# Redesigning a minibinder for YjbR, step by step

The target is the YjbR protein from Alphaproteobacteria.

Target sequence: MATDKDLRRLALDLEGTTEAPHFDRTAFKVARIYVTLAPDRKTANFMFTPEEQEFKCMLAPEAFAPVPNAWGKRGATTAILAKLKVAELKSALETAYQHALPKKPKRRQKS

Starting minibinder: QPRRLSRSEREVARRFMQYLFDMLGDDEDEVAEIVRDPEIAREFARAAFEDNPDEVAEFMAVLANNPDGVLEIAREVLRERQ

Co-folded model of the target and the binder:
């Protein structure tokens, strides 16, 4: 079953991810935060879409629940790490990470 | 007469704005929408300050007394992040 150390390792394996303090939590971000660890390091908040939140909570209600605040209405979802297999944690991280990437760039080739 | 924000008022507003930009990305329009609705702003402040009543009340008092100053802080923070 997953631990906070698994979360940190897997998040930092995702390209561009940095780790920083976020109030009393630990945050992992690219263009924005996509996951935070609680101070006790037993739960994590994932920045899912509302649709992704619905699927996770429906399929694994023992492990996932909407965050009970304004962010929950936007898809933010709490996971109990000890209720996740490492593969499920990796999938959750990849899901949240995709939405936190920079908007499709309008980069132009320099001559 | 518009009142300038004190050093401590600026500090709490900056902490809130860093939080919102970290959570939303550098989306000035979304941050402004949140700040301009006091009930929405309170909900996000409760999240930002982990439901600490003293910190939430401090920010909400700053917002109530000088909403334009708070929005100015958001623009300052955004510029620093770019």

Every structure and outcome here is a computed prediction, with no binding measurements behind it.

## Step 1

The template, our best design so far, is initially the starting binder. It receives p.Arg15Lys, p.Glu30Val, p.Phe44Arg and p.Ala47Ser. Binder Glu30 forms a salt bridge with target Arg74, and binder Phe44 rests against the target's Ala70, Trp71 and Arg74. The other two residues only graze the target.

The predicted binding call: greatly weakened relative to the template. No reliable bound arrangement emerges. Removing an acid and adding arginine near target Arg74 may turn attraction into repulsion, though no mutation is isolated.

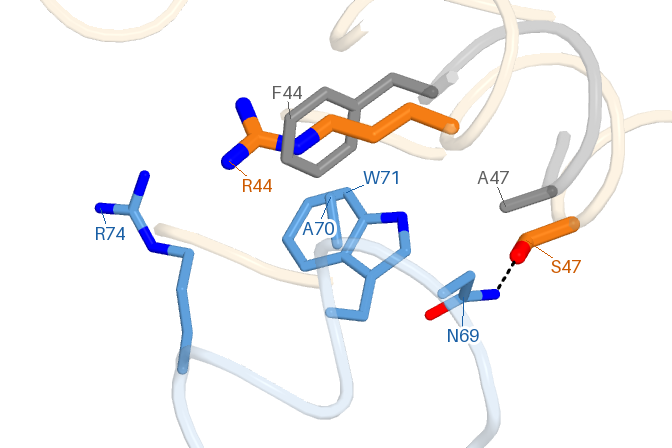
Binder mutations p.Phe44Arg and p.Ala47Ser (old side chains gray, new orange) with target Asn69, Ala70, Trp71 and Arg74 (blue). Dashes in these pictures mark polar contacts in a single prediction; the text follows the consensus of the predictions, so the two can differ.

## Step 2

Next come p.Arg15Asp, p.Tyr19Leu, p.Ala47Met and p.Glu50Asn. Binder Tyr19, in helix 1, nestles against target His22, Phe23 and Trp71, hydrogen bonding to the last. Binder Glu50 lies near the similarly charged target Asp24, while positions 15 and 47 are peripheral.

The modeled complex suggests that this set sharply loosens binding versus the template. The binder's placement becomes uncertain. Leucine offers neither tyrosine's ring nor its hydroxyl, which may contribute.

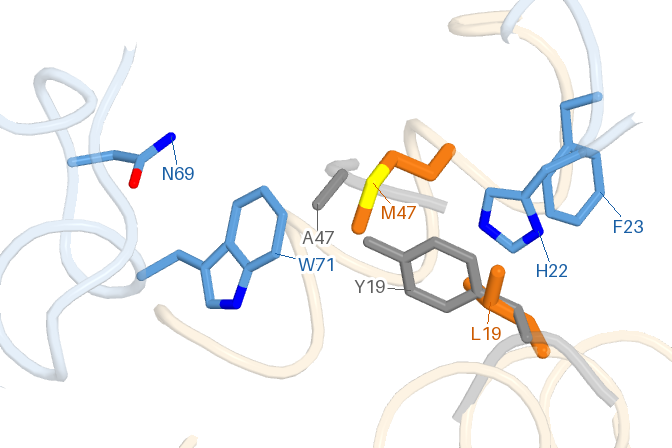
Binder mutations p.Tyr19Leu and p.Ala47Met with target His22, Phe23, Asn69 and Trp71.

## Step 3

This step combines p.Tyr19Trp, p.Phe44Met, p.Phe49Met and p.Glu50Ile. Binder Tyr19 and Phe44 both touch target Trp71. Binder Glu50 neighbors target Asp24, and binder Phe49 has no stable partner.

In terms of predicted binding, this is a step backward. Binder Trp19 keeps its aromatic neighbors but hydrogen bonds to target His22 instead of Trp71. Binder Met44 contacts target Ala70 and Trp71, and binder Met49 reaches target Phe23. Further contacts appear elsewhere, so the loss has no obvious single cause.

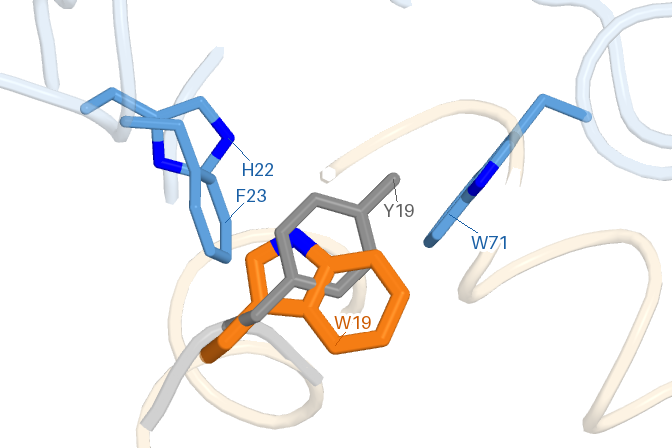
Binder mutation p.Tyr19Trp with target His22, Phe23 and Trp71.

## Step 4

Here p.Leu24Ile accompanies p.Arg81His. Binder Leu24, in helix 1, leans on target Trp71, and binder Arg81 sits near another positive charge, target Lys29.

The computed verdict on this variant: destabilizing for binding. Binder Ile24 still meets target Trp71, and binder His81 makes no lasting contact. Isoleucine branches closer to the backbone and may fit less well, but the contacts leave the cause open.

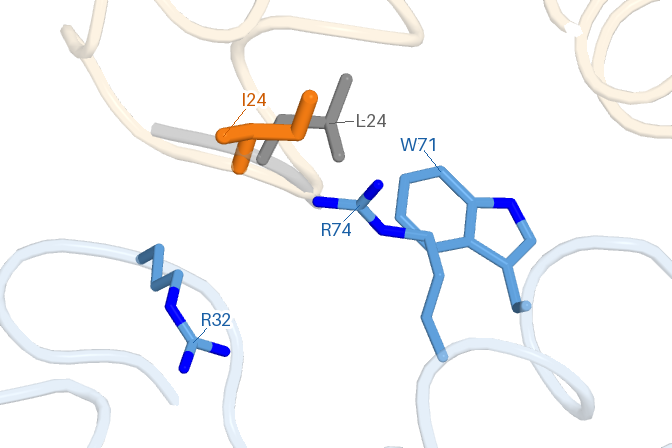
Binder mutation p.Leu24Ile with target Arg32, Trp71 and Arg74.

## Step 5

The mutations are p.Tyr19Phe, p.Asp22Thr, p.Met23Ile and p.Glu43Asn. Binder Tyr19 hydrogen bonds to target Trp71. Binder Asp22 makes a salt bridge with target Lys29 and a backbone-to-backbone hydrogen bond with target Ile33. Binder Met23 touches target His22, Met47 and Trp71, while binder Glu43 skims the surface.

The predicted call is much weaker binding than the template's, with no dependable docking geometry. Losing the hydroxyl, the salt bridge or methionine's flexible reach could each matter.

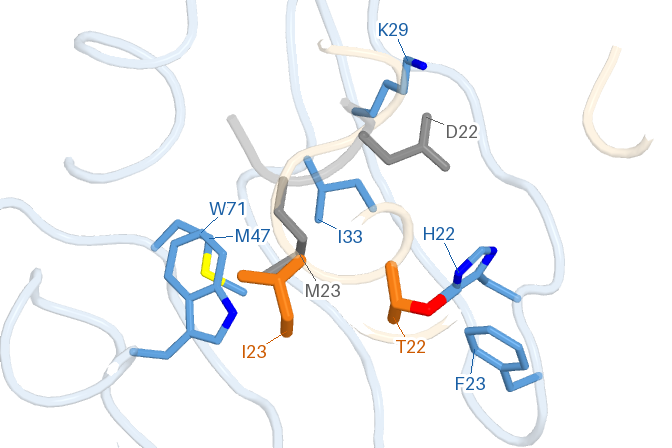
Binder mutations p.Met23Ile and p.Asp22Thr with target His22, Phe23, Lys29, Ile33, Met47 and Trp71.

## Step 6

A single mutation, p.Phe44Leu, replaces the ring in binder helix 3 that lies against target Ala70, Trp71 and Arg74.

The modeled complex suggests that this tightens binding, and the variant becomes the template. Binder Leu44 settles on target Trp71, binder Glu43 now meets target Ala70, and binder Glu50 no longer sits near target Asp24, although binder Met23 loses target His22. A smaller hydrophobic side chain may let the helix seat better.

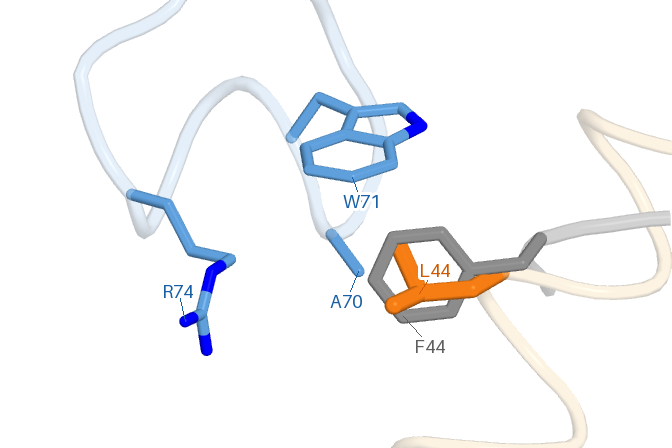
Binder mutation p.Phe44Leu with target Ala70, Trp71 and Arg74.

## Step 7

Now p.Leu24Phe is paired with p.Gly25Ser. Binder Leu24 contacts target Trp71, and the following loop glycine brushes target Ala31 and Arg32.

For predicted binding, this is a large setback from the template, leaving no convincing complex. The ring may crowd target Trp71, or the loop may need glycine's backbone freedom.

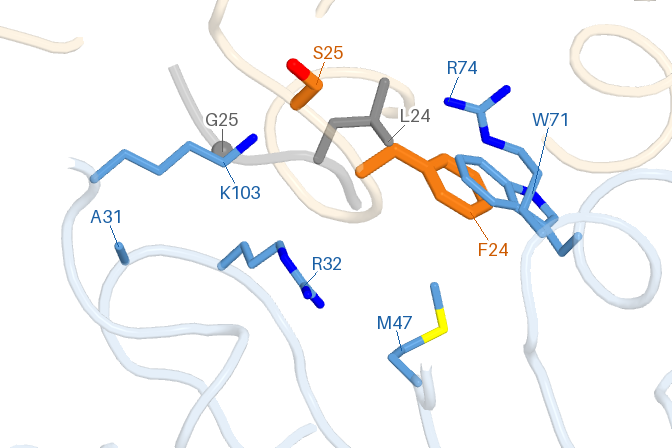
Binder mutations p.Leu24Phe and p.Gly25Ser, overlaid on the template's pose, with target Ala31, Arg32, Met47, Trp71, Arg74 and Lys103.

## Step 8

This variant carries p.Glu30Ala and p.Arg75Asp. In the current template, Glu30 of helix 2 forms salt bridges with target Arg74 and Lys103. Binder Arg75, in helix 5, has no regular target contact.

The computed verdict is stabilizing for binding, so both mutations join the template. Binder Ala30 hardly reaches target Arg74, but binder Glu33 takes over that salt bridge. Binder Glu43 trades a salt bridge with target Lys73 for a hydrogen bond to target Ala70's backbone. This rearrangement may help, though neither mutation can be credited alone.

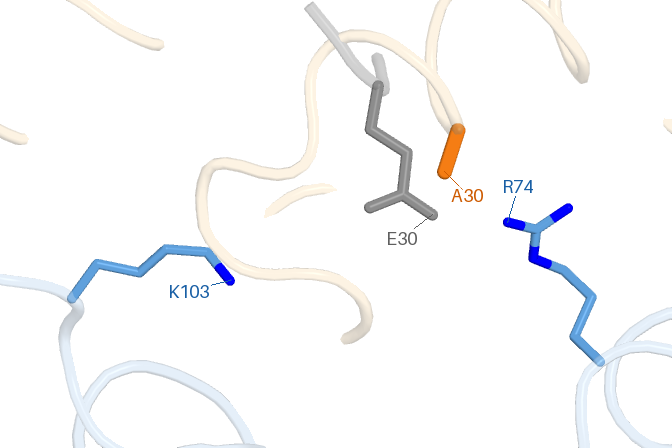
Binder mutation p.Glu30Ala with target Arg74 and Lys103.

## Step 9

The mutation p.Leu44Gln changes the binder leucine resting on target Ala70 and Trp71.

The predicted binding call: greatly weakened relative to the template. No trustworthy placement remains. Burying a polar amide against this nonpolar patch probably costs more in lost hydration than it returns.

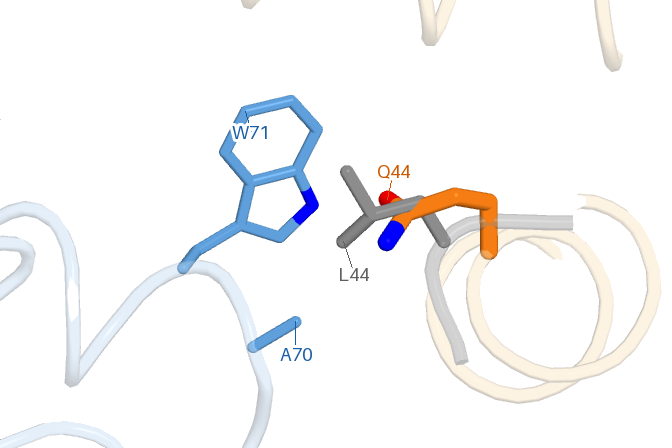
Binder mutation p.Leu44Gln with target Ala70 and Trp71.

## Step 10

Next are p.Glu43Tyr and p.Gln82Asp. Binder Glu43 lies against target Ala70 and hydrogen bonds to its backbone. The binder's terminal Gln82 grazes target Arg108.

Modeling suggests that the pair loosens binding severely, and the binder's position is unresolved. Tyrosine may be unable to reproduce glutamate's hydrogen bond, although the terminal mutation could also contribute.

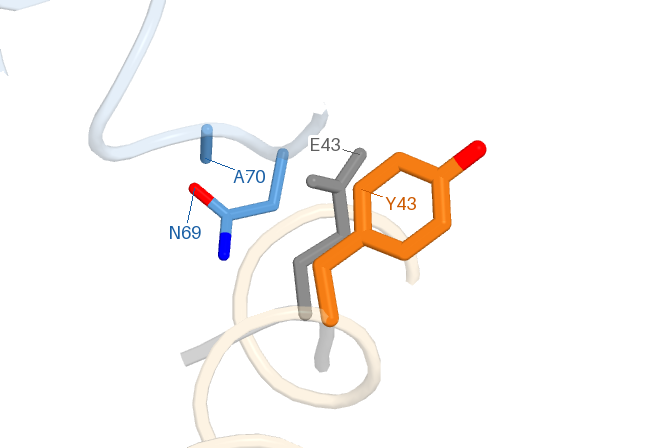
Binder mutation p.Glu43Tyr with target Asn69 and Ala70.

## Step 11

This step groups p.Gly25Gln, p.Glu43Leu, p.Glu50Val and p.Gln82Asp. Binder Glu43 engages target Ala70, and binder Glu50 now rests on target Phe23. The other two positions make only glancing contact.

In terms of predicted binding, the variant falls far behind the template, without a credible bound arrangement. Leucine's side chain cannot hydrogen bond, so position 43 is again a suspect, but p.Gln82Asp also recurs.

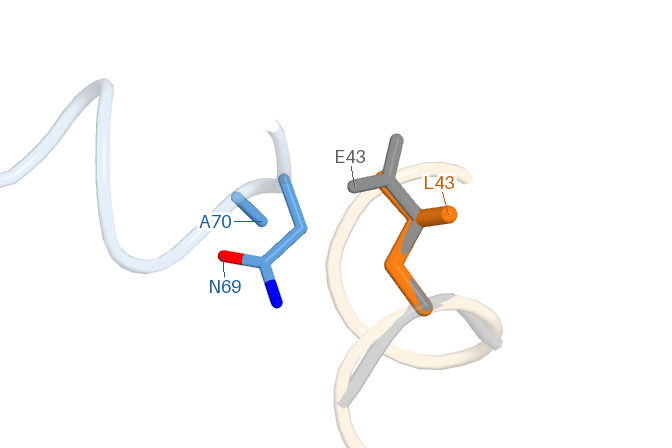
Binder mutation p.Glu43Leu, overlaid on the template's pose, with target Asn69 and Ala70.

## Step 12

In binder helix 3, p.Ala48Leu enlarges a residue that just reaches target Phe23.

The computed verdict: strongly destabilizing for binding. Binder Leu48 presses against target Phe23, while binder Glu50 loses its contact there. The extra bulk may displace a better arrangement.

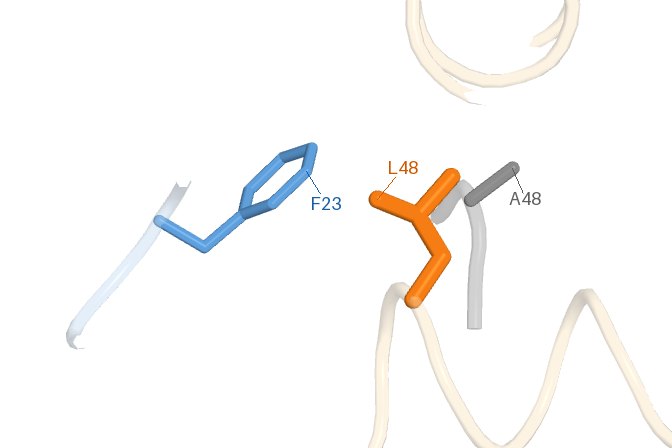
Binder mutation p.Ala48Leu with target Phe23.

## Step 13

With p.Leu24Gln, an amide replaces a binder leucine that touches target Trp71.

The predicted call is far weaker binding than the template's. Binder Gln24 keeps that contact, but binder Glu33 and Glu43 lose their bonds to target Arg74 and Ala70, respectively, and binder Glu50 approaches target Asp24 again. A polar group here seems to unsettle the wider interface.

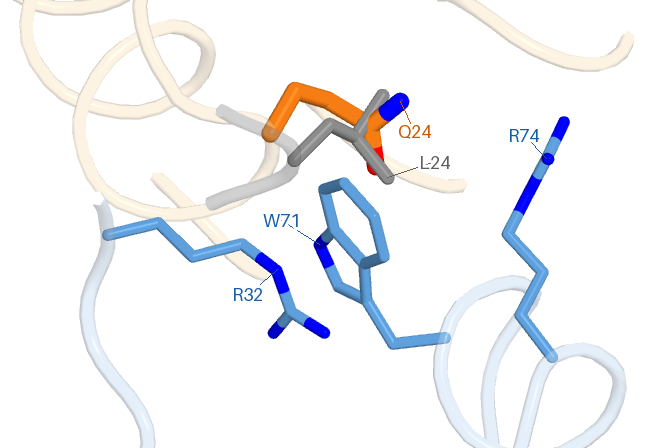
Binder mutation p.Leu24Gln with target Arg32, Trp71 and Arg74.

## Step 14

Here p.Leu20Phe joins p.Glu33Lys. Binder Leu20, in helix 1, sits against target Trp71, and binder Glu33 pairs with target Arg74.

The modeled complex suggests much looser binding than the template's, with no well-defined orientation. Both crowding by the ring and repulsion between lysine and arginine are plausible.

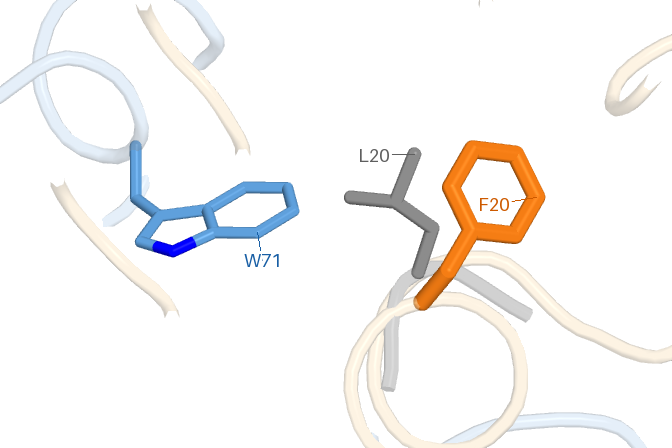
Binder mutation p.Leu20Phe with target Trp71.

## Step 15

The mutations are p.Arg14Glu, p.Ile40Ala, p.Ala47Glu and p.Arg79Asp. In binder helix 3, Ile40 and Ala47 lightly touch target Ala70 and Phe23, respectively. Neither arginine contacts the target consistently.

In terms of predicted binding, this is an improvement, and all four enter the template. Binder Ala40 remains marginal, and binder Glu47 skims target His22, Phe23, Asn69 and Trp71. These contacts do not explain the gain. A more negative binder might complement the target's lysines and arginines.

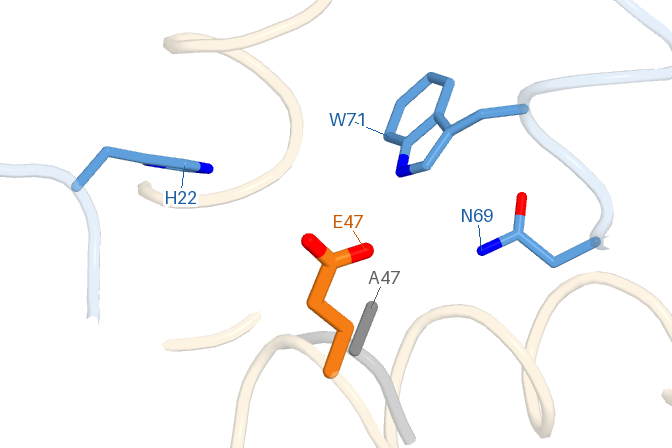
Binder mutation p.Ala47Glu with target His22, Asn69 and Trp71.

## Step 16

On its own, p.Leu20Tyr replaces a binder leucine lying against target Trp71.

The computed verdict on this variant: strongly destabilizing for binding. The binder shifts, and its Tyr20 only brushes target Trp71 and Arg74. Binder Leu24 and Leu44 gain contact with target Arg74, but binder Tyr19 loses its hydrogen bond to target Trp71. An aromatic ring is probably too large here, consistent with step 14.

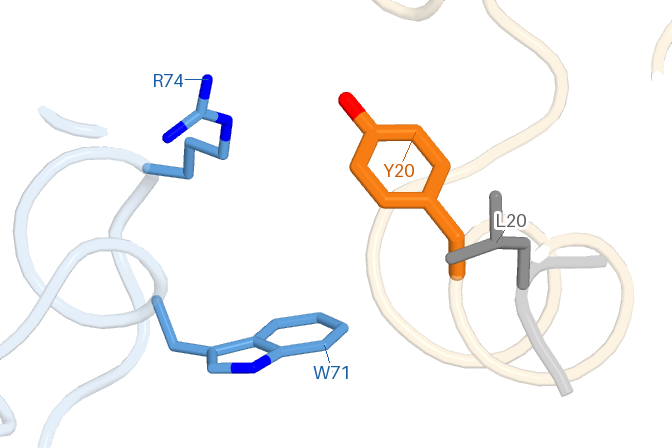
Binder mutation p.Leu20Tyr with target Trp71 and Arg74.

## What YjbR wants from a binder

The best design comes from step 15 and is predicted to bind far better than the start. It carries p.Arg14Glu, p.Glu30Ala, p.Ile40Ala, p.Phe44Leu, p.Ala47Glu, p.Arg75Asp and p.Arg79Asp.

Final sequence: QPRRLSRSEREVAERFMQYLFDMLGDDEDAVAEIVRDPEAARELAREAFEDNPDEVAEFMAVLANNPDGVLEIADEVLDERQ

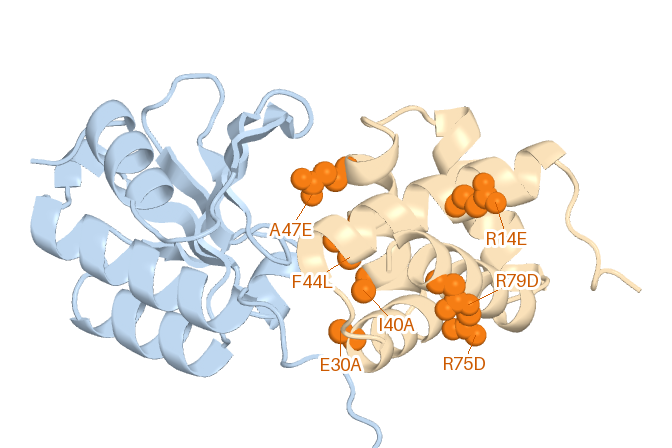
The whole final complex, with the target pale blue, the binder pale orange and side chains that differ from the start as orange spheres.

The predictions favor a snug hydrophobic cradle around target Trp71, built from binder Leu20, Met23, Leu24 and Leu44. Single mutations support leucine at all three of its positions. Binder Tyr19 adds aromatic packing and a hydrogen bond, and every variant replacing it fares worse, though always alongside other mutations.

Around this core, the favored design uses acids: binder Asp22 for target Lys29, binder Glu33 for target Arg74, and binder Glu43 for the backbone of target Ala70. Binder Glu50 rests on target Phe23. None of these is tested alone.

The predictions argue against polar residues at binder positions 24 and 44, aromatic bulk in place of the leucines, and a larger side chain at position 48. Added contacts do not guarantee better predicted binding, especially when they disturb the fit around target Trp71.